# Mutating a minibinder against a nuclear transport factor 2 family protein

The target was a nuclear transport factor 2 family protein from Tamlana.

Target sequence: MNKLIENISDINDLILQGKILEAFDLYYDDNVVIQENNKEGCLGKSENRKQIKRFVEAITEFRSAKPLHVTIGERITMVEWQFDLLHKTRGALNIKKVIVQEWRNNKIIGERQYFGA

Starting binder sequence: SEKEKLVKFLARGYERYKSWVKDPEKDPKIKEAIKSFEEFLKNLRKDLKEDPEKVIKEMNELVEMFKSVGDEDSQYMANIIEAAARKLESLLAQ

Co-folded model of the target and the binder:
């Protein structure tokens, strides 16, 4: 717990550098569930890594990432992100999303992402 | 297989939950939830093969049981079971 501020700062710094897979590998629990909006969750670190790697490898230009707001609770962090990316098949992606993360023993054990269409 | 991945996911989540619960014998709701989940897990591979709709029903009941405990660790276990139930529903709808 006392390291939550350090951990969220470090993961955000990695994301700012476009090191999304590295941040994932360091901070996510092996049994993590990641859910986008109201879709079924993606279960476990291995399956989530495959999906993230596929997305990251398709990025042709990492233009910017900005943590607009960071809220830190007892076991929950919430970060409002603004991403500006170029994707090889999806074109320009201007994404604003809120990422809610649950933490236990310095690992993210659950994550919910909320964003518009 | 996708069903075996669900079994392992549930088992791993349970291992984490058990590691966090310090004295389950002193809380009757925790004791009952643990007993119910262990019996569910023991039969899970067979039940997934023979009657996956029964498995979904049992998962939904277990979710409510763990939620009723009211602590954060039991809520984690409820979330794990619910995520597995929604995944199984999706697999059956295929």
């Amino acid at each position: 717990m006392n390291k939550l501020i350090e951990n969220i700062s470090d993961i955000n710094d990695l994301i700012l550098q476009g090191k999304i897979l590295e941040a994932f590998d360091l901070y996510y629990d092996d049994n993590v569930v990641i859910q986008e909006n109201n879709k079924e969750g993606c279960l476990g670190k291995s399956e989530n890594r495959k999906q993230i790697k596929r997305f990251v490898e398709a990025i042709t230009e990492f233009r910017s990432a900005k943590p607009l707001h960071v809220t830190i609770g007892e076991r929950i962090t919430m970060v409002e992100w603004q991403f500006d990316l170029l994707h090889k098949t999806r074109g320009a992606l201007n994404i604003k999303k809120v990422i809610v993360q649950e933490w236990r023993n310095n690992k993210i054990i659950g994550e919910r992402q909320y964003f518009g269409a | 297989s996708e069903k075996e991945k669900l079994v392992k996911f549930l088992a791993r989540g349970y291992e984490r939950y058990k590691s966090w619960v310090k004295d389950p014998e002193k809380d009757p709701k925790i004791k009952e939830a643990i007993k119910s989940f262990e019996e569910f897990l023991k039969n899970l591979r067979k039940d997934l093969k023979e009657d996956p709709e029964k498995v979904i029903k049992e998962m939904n009941e277990l979710v409510e049981m763990f939620k009723s405990v009211g602590d954060e660790d039991s809520q984690y276990m409820a979330n794990i079971i619910e995520a597995a139930a929604r995944k199984l529903e999706s697999l059956l709808a295929q």

All structures and binding changes described here were predicted by computation, not observed in experiments.

1. The first mutant changed E to D at position 72, in binder helix 4, where the glutamate lay against target R75 and formed a salt bridge with it. The predicted result was essentially no change in binding, so the starting design remained the reference. Aspartate kept both interactions, suggesting that a shorter acid could still reach the arginine.

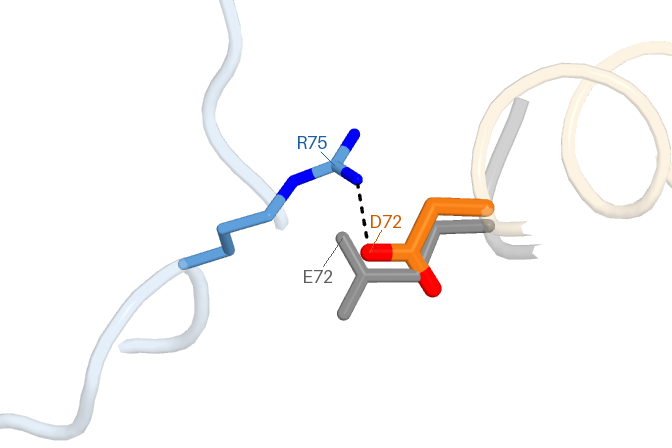
E to D at position 72 beside target R75, with the old side chain gray, the new one orange and target residues blue. Only one of the repeated predictions is pictured each time, with dashes for its possible hydrogen bonds; the text follows the consensus of the predictions, so the two can differ.

2. A to L at position 83 enlarged a helix 4 residue that rested on target V33. This mutant was expected to bind far less avidly than the reference. No reliable complex emerged, perhaps because a space suited to a methyl group could not hold leucine.

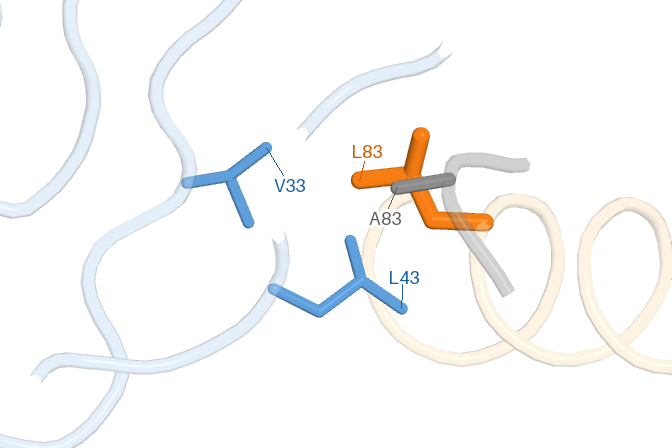
A to L at position 83, with target V33 and L43.

3. W to F at position 20 reduced the size of a helix 1 aromatic that lay against target R104. Checked in silico, it looked like a large downgrade. The binder could not be placed with confidence; the broad indole probably covered the arginine in a way that a phenyl ring could not.

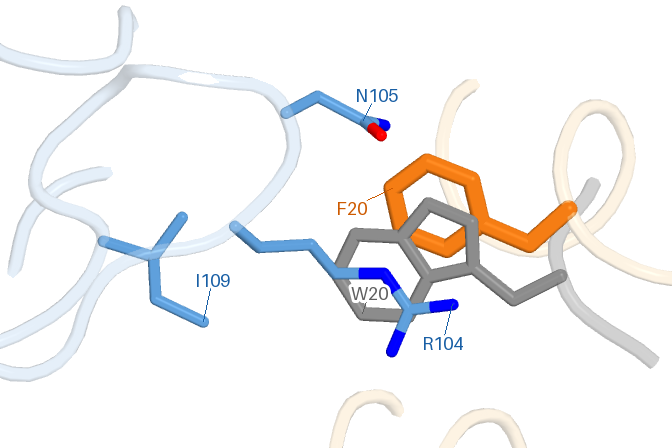
W to F at position 20, with target R104, N105 and I109.

4. This mutant combined L to F at position 6, F to Y at 9, I to T at 80 and A to E at 83. Binder F9 had touched target N31, V33 and L43, and A83 had touched V33, while L6 and I80 only grazed this patch. The computed result was a large loss of binding. No dependable pose was found. Polar groups may have suited the nonpolar patch poorly, but no single mutation could be blamed.

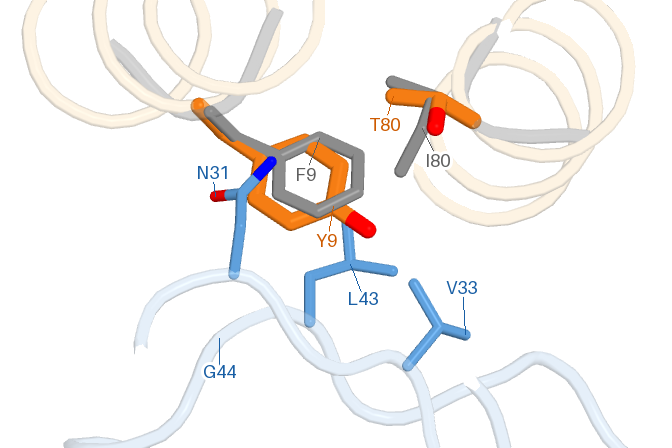
F to Y at position 9 and I to T at 80, laid onto the reference pose, with target N31, V33, L43 and G44.

5. K to L at position 18, K to E at 29, V to A at 55 and R to K at 86 altered one residue in each helix. Binder R86 had brushed target E40; the others had no stable contact. The mutant was predicted to bind far less avidly than the reference. Its placement was uncertain, and the contacts did not explain the loss.

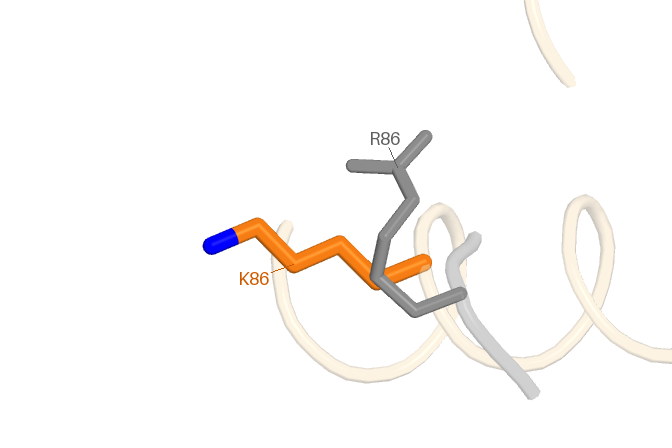
R to K at position 86, with no target residue near enough to draw.

6. F to Q at position 9 replaced the helix 1 residue that lay across target N31, V33 and L43 and made a backbone hydrogen bond to N31. In the model, this looked like a severe downgrade. No convincing complex formed, suggesting that a polar amide was a poor partner for the valine and leucine.

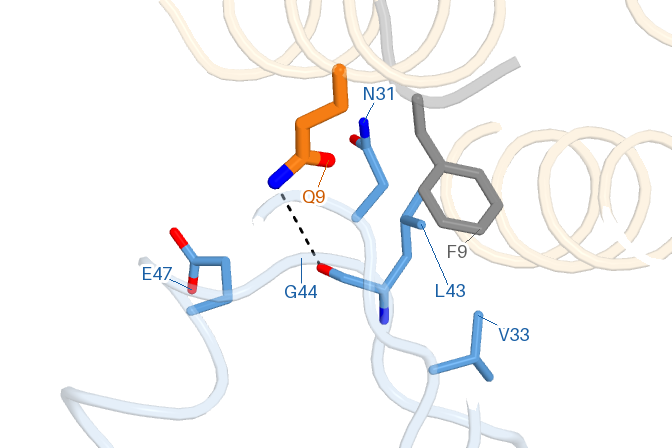
F to Q at position 9, with target N31, V33, L43, G44 and E47.

7. K to D at position 8 reversed the charge of a helix 1 residue with no lasting target contact. The predicted result was improved binding, and this mutant became the reference. D8 also stayed clear of the target, but binder W20 now reached target I109. The effect was presumably indirect, perhaps arising from reduced repulsion among the helix's basic residues.

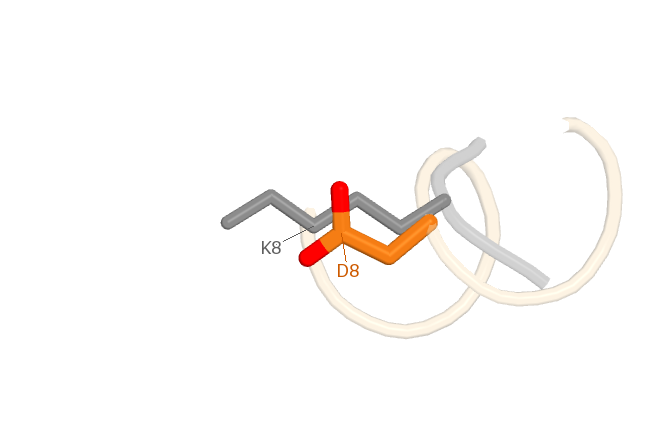
K to D at position 8, with no target residue near enough to draw.

8. E to W at position 72 put a large aromatic in place of the acid paired with target R75. The mutant was expected to bind less avidly than the reference. Tryptophan lay against target R75 and I76, but the salt bridge disappeared, as did the contact of binder W20 with target I109. Extra packing apparently did not repay the loss of a polar partner for the arginine.

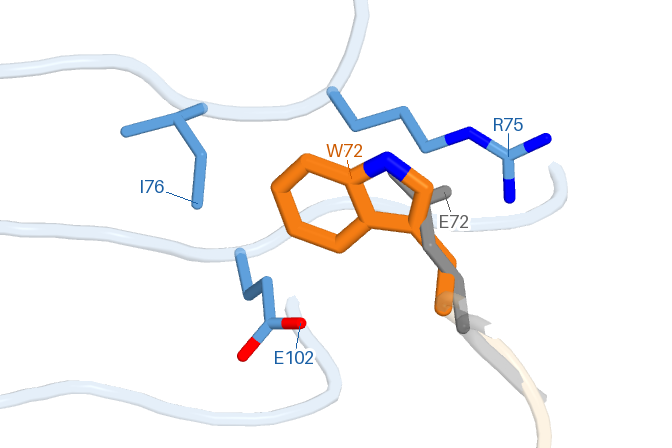
E to W at position 72, with target R75, I76 and E102.

9. Next came K to M at position 5, Y to F at 76, A to G at 83 and S to A at 90. Binder K5 had formed a salt bridge with target E47, close to target K50. Y76 and A83 had touched target I109 and V33, respectively, and S90 had hydrogen-bonded to target E40. By computation, the set looked like a major downgrade. No trustworthy pose remained; lost polar groups or a helix loosened by glycine could have contributed.

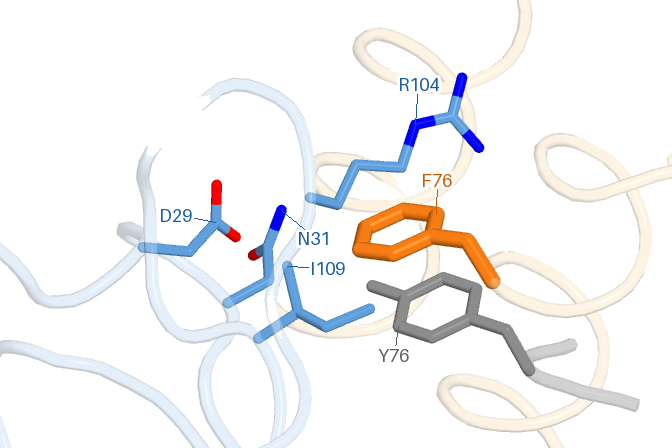
Y to F at position 76, with target D29, N31, R104 and I109.

10. R to M at position 12 replaced a helix 1 arginine that touched and hydrogen-bonded to target N31. The modelled result was about the same binding, and the reference stood. Methionine lay against target D30 and N31, while binder K5 lost its salt bridge. The new packing may have offset the missing polar interactions.

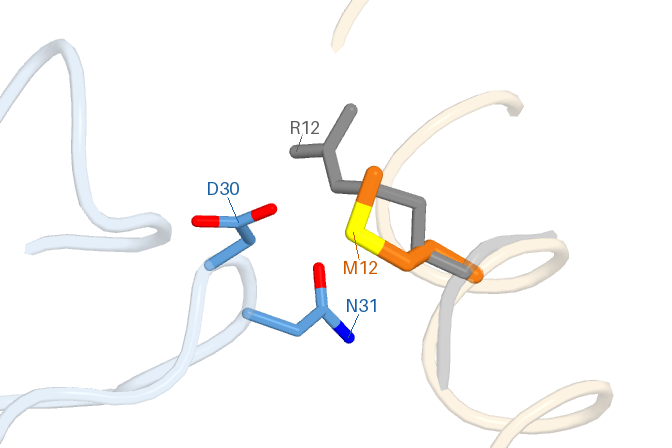
R to M at position 12, with target D30 and N31.

11. Y to R at position 76 removed a helix 4 ring that rested on target I109. This mutant was predicted to bind much less avidly than the reference. It had no well-defined pose, plausibly because it gave up aromatic packing and brought positive charge near target R75 and R104.

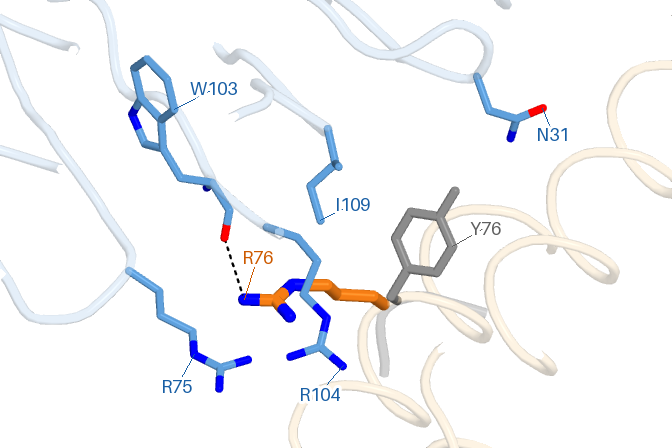
Y to R at position 76, with target N31, R75, W103, R104 and I109.

12. W to S at position 20 removed the indole lying on target R104 and I109. In silico, it looked like a steep downgrade. Serine hydrogen-bonded to R104, and binder F9 and Y76 gained contacts with target G44 and R104, respectively, but binder R12 and A83 lost theirs with target N31 and V33. A small hydroxyl side chain seemingly could not replace tryptophan's broad surface.

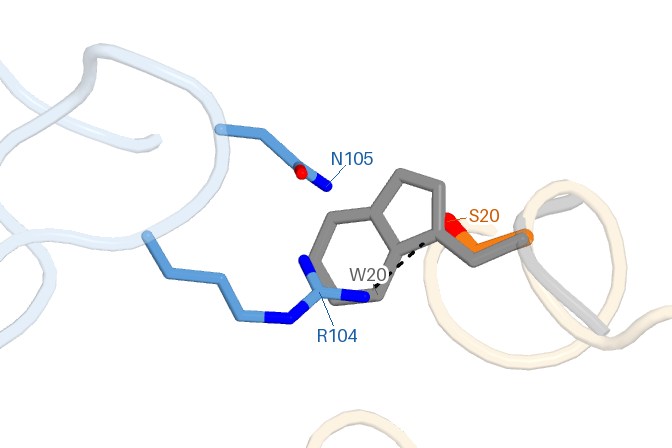
W to S at position 20, with the old binder laid onto the new pose beside target R104 and N105.

13. V to A at position 7 trimmed a helix 1 residue that made no persistent target contact. The computed result was better binding, making this the new reference. A7 likewise made none. Binder K5 lost both its bridge to target E47 and its proximity to the like-charged target K50, and binder R12 stopped packing against target N31. These shifts did not clearly explain the gain; alanine's greater preference for helices may have helped.

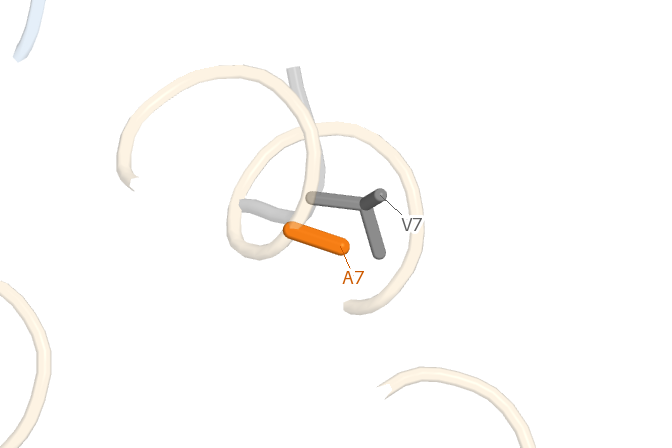
V to A at position 7, with no target residue near enough to draw.

14. This mutant joined F to L at position 9, R to T at 16, E to Q at 72 and I to N at 80. Binder F9 had covered target N31, V33 and L43; R16 and E72 had formed salt bridges with target D29 and R75, respectively; I80 had no consistent contact. The mutant was expected to bind more avidly than the reference, and replaced it. L9 kept the backbone bond to N31 and the packing against L43, T16 only grazed D29, and Q72 hydrogen-bonded to R75. N80 hydrogen-bonded to both the backbone and side chain of N31 and touched L43. Elsewhere, binder R12 engaged target D30, while binder K87 and S90 released target E40. New hydrogen bonds may have outweighed the lost salt bridges, though no mutation could be credited alone.

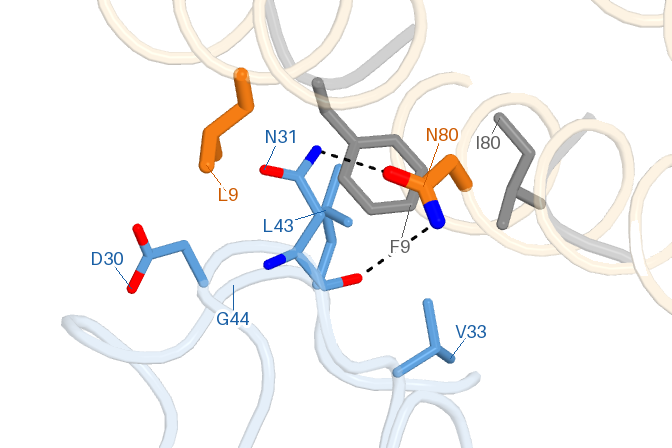
F to L at position 9 and I to N at 80, with target D30, N31, V33, L43 and G44.

15. N to H at position 80 exchanged the helix 4 amide that bonded to target N31 and touched L43. In the model, it looked like a large downgrade. No reliable arrangement was found, suggesting that the bulkier imidazole could not reproduce asparagine's hydrogen-bond geometry.

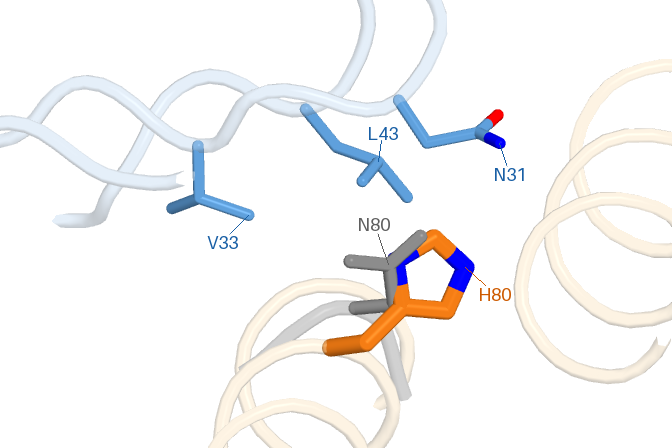
N to H at position 80, with target N31, V33 and L43.

16. Y to K at position 76 replaced a tyrosine that by now hydrogen-bonded to target D29 and lay against D29, N31 and I109. The predicted result was a severe loss of binding. The pose was uncertain. As with arginine, a flexible cation was probably a poor substitute for a ring beside the target's arginines.

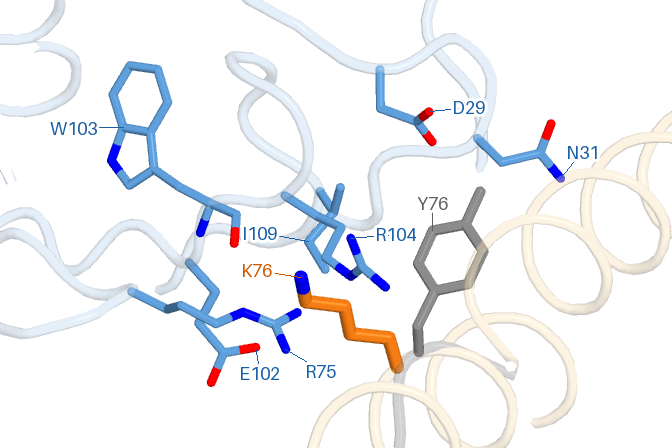
Y to K at position 76, laid onto the reference pose, with target residues including D29, N31, R75, R104 and I109.

17. K to R at position 5 altered a helix 1 lysine lying near the like charge of target K50. The mutant was expected to bind about as avidly as the reference and was not kept. Arginine only brushed target E47, so the unchanged charge and slight contact probably added little.

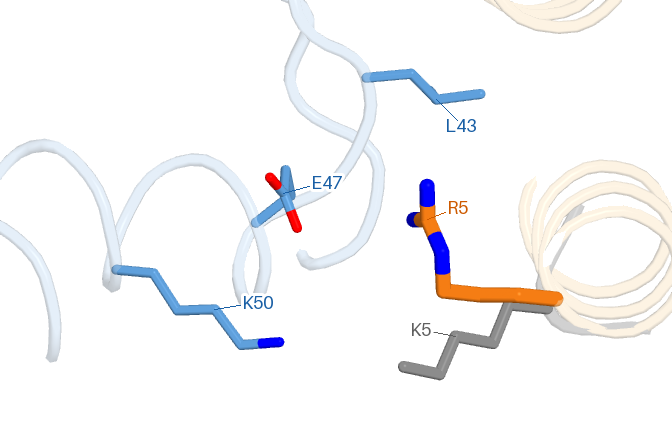
K to R at position 5, with target L43, E47 and K50.

18. L to I at position 9, R to H at 12, D to S at 73 and N to S at 80 came together. Binder L9, R12 and N80 had all hydrogen-bonded to target N31, and D73 had formed salt bridges with target R75 and R104. Checked computationally, the combination looked like a major downgrade. The binder adopted a different pose: I9 grazed target L86, H12 hydrogen-bonded to target E61, S80 touched target T60, and S73 had no stable partner. Changing several anchors at once probably cost it the original site.

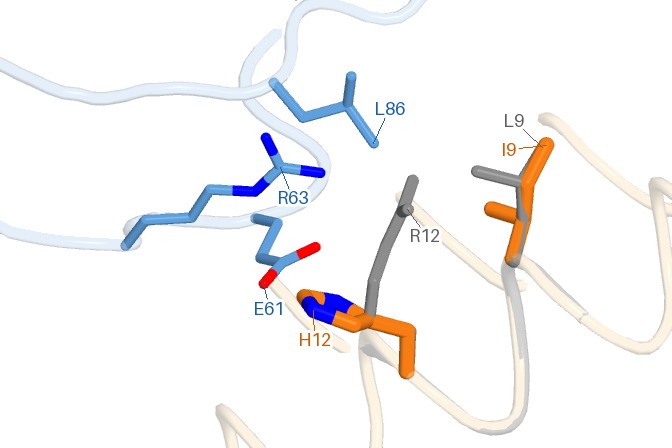
R to H at position 12 and L to I at 9, with the old binder laid onto the new pose beside target E61, R63 and L86.

The best design was mutant 14, predicted to bind far better than the start, with a confidently modelled interface. It carried V to A at position 7, K to D at 8, F to L at 9, R to T at 16, E to Q at 72 and I to N at 80.

Final binder sequence: SEKEKLADLLARGYETYKSWVKDPEKDPKIKEAIKSFEEFLKNLRKDLKEDPEKVIKEMNELVEMFKSVGDQDSQYMANNIEAAARKLESLLAQ

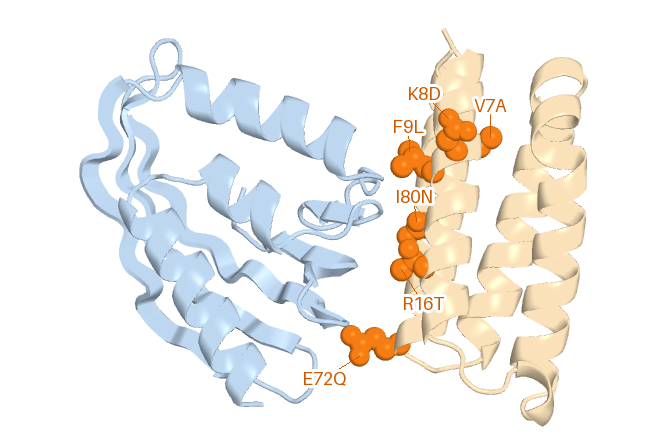
The final complex, with the target pale blue, the binder pale orange and side chains that differ from the start as orange spheres.

The predictions favored an interface carried by binder helices 1 and 4. Tryptophan at position 20 covered target R104 and I109, tyrosine at 76 met target D29, N31 and I109, and aspartate at 73 paired with target R75 and R104. Position 72 suited an acid or amide able to bond to R75. Around target N31 and L43, the favored combination was nonpolar leucine at 9, asparagine at 80 and arginine at 12, where methionine had also been tolerated. Alanine at 83 fitted against target V33, and alanine at 7 and aspartate at 8 helped without direct contact. The predictions argued against shrinking position 20, enlarging 83, or placing a cation at 76, glutamine at 9, tryptophan at 72 or histidine at 80.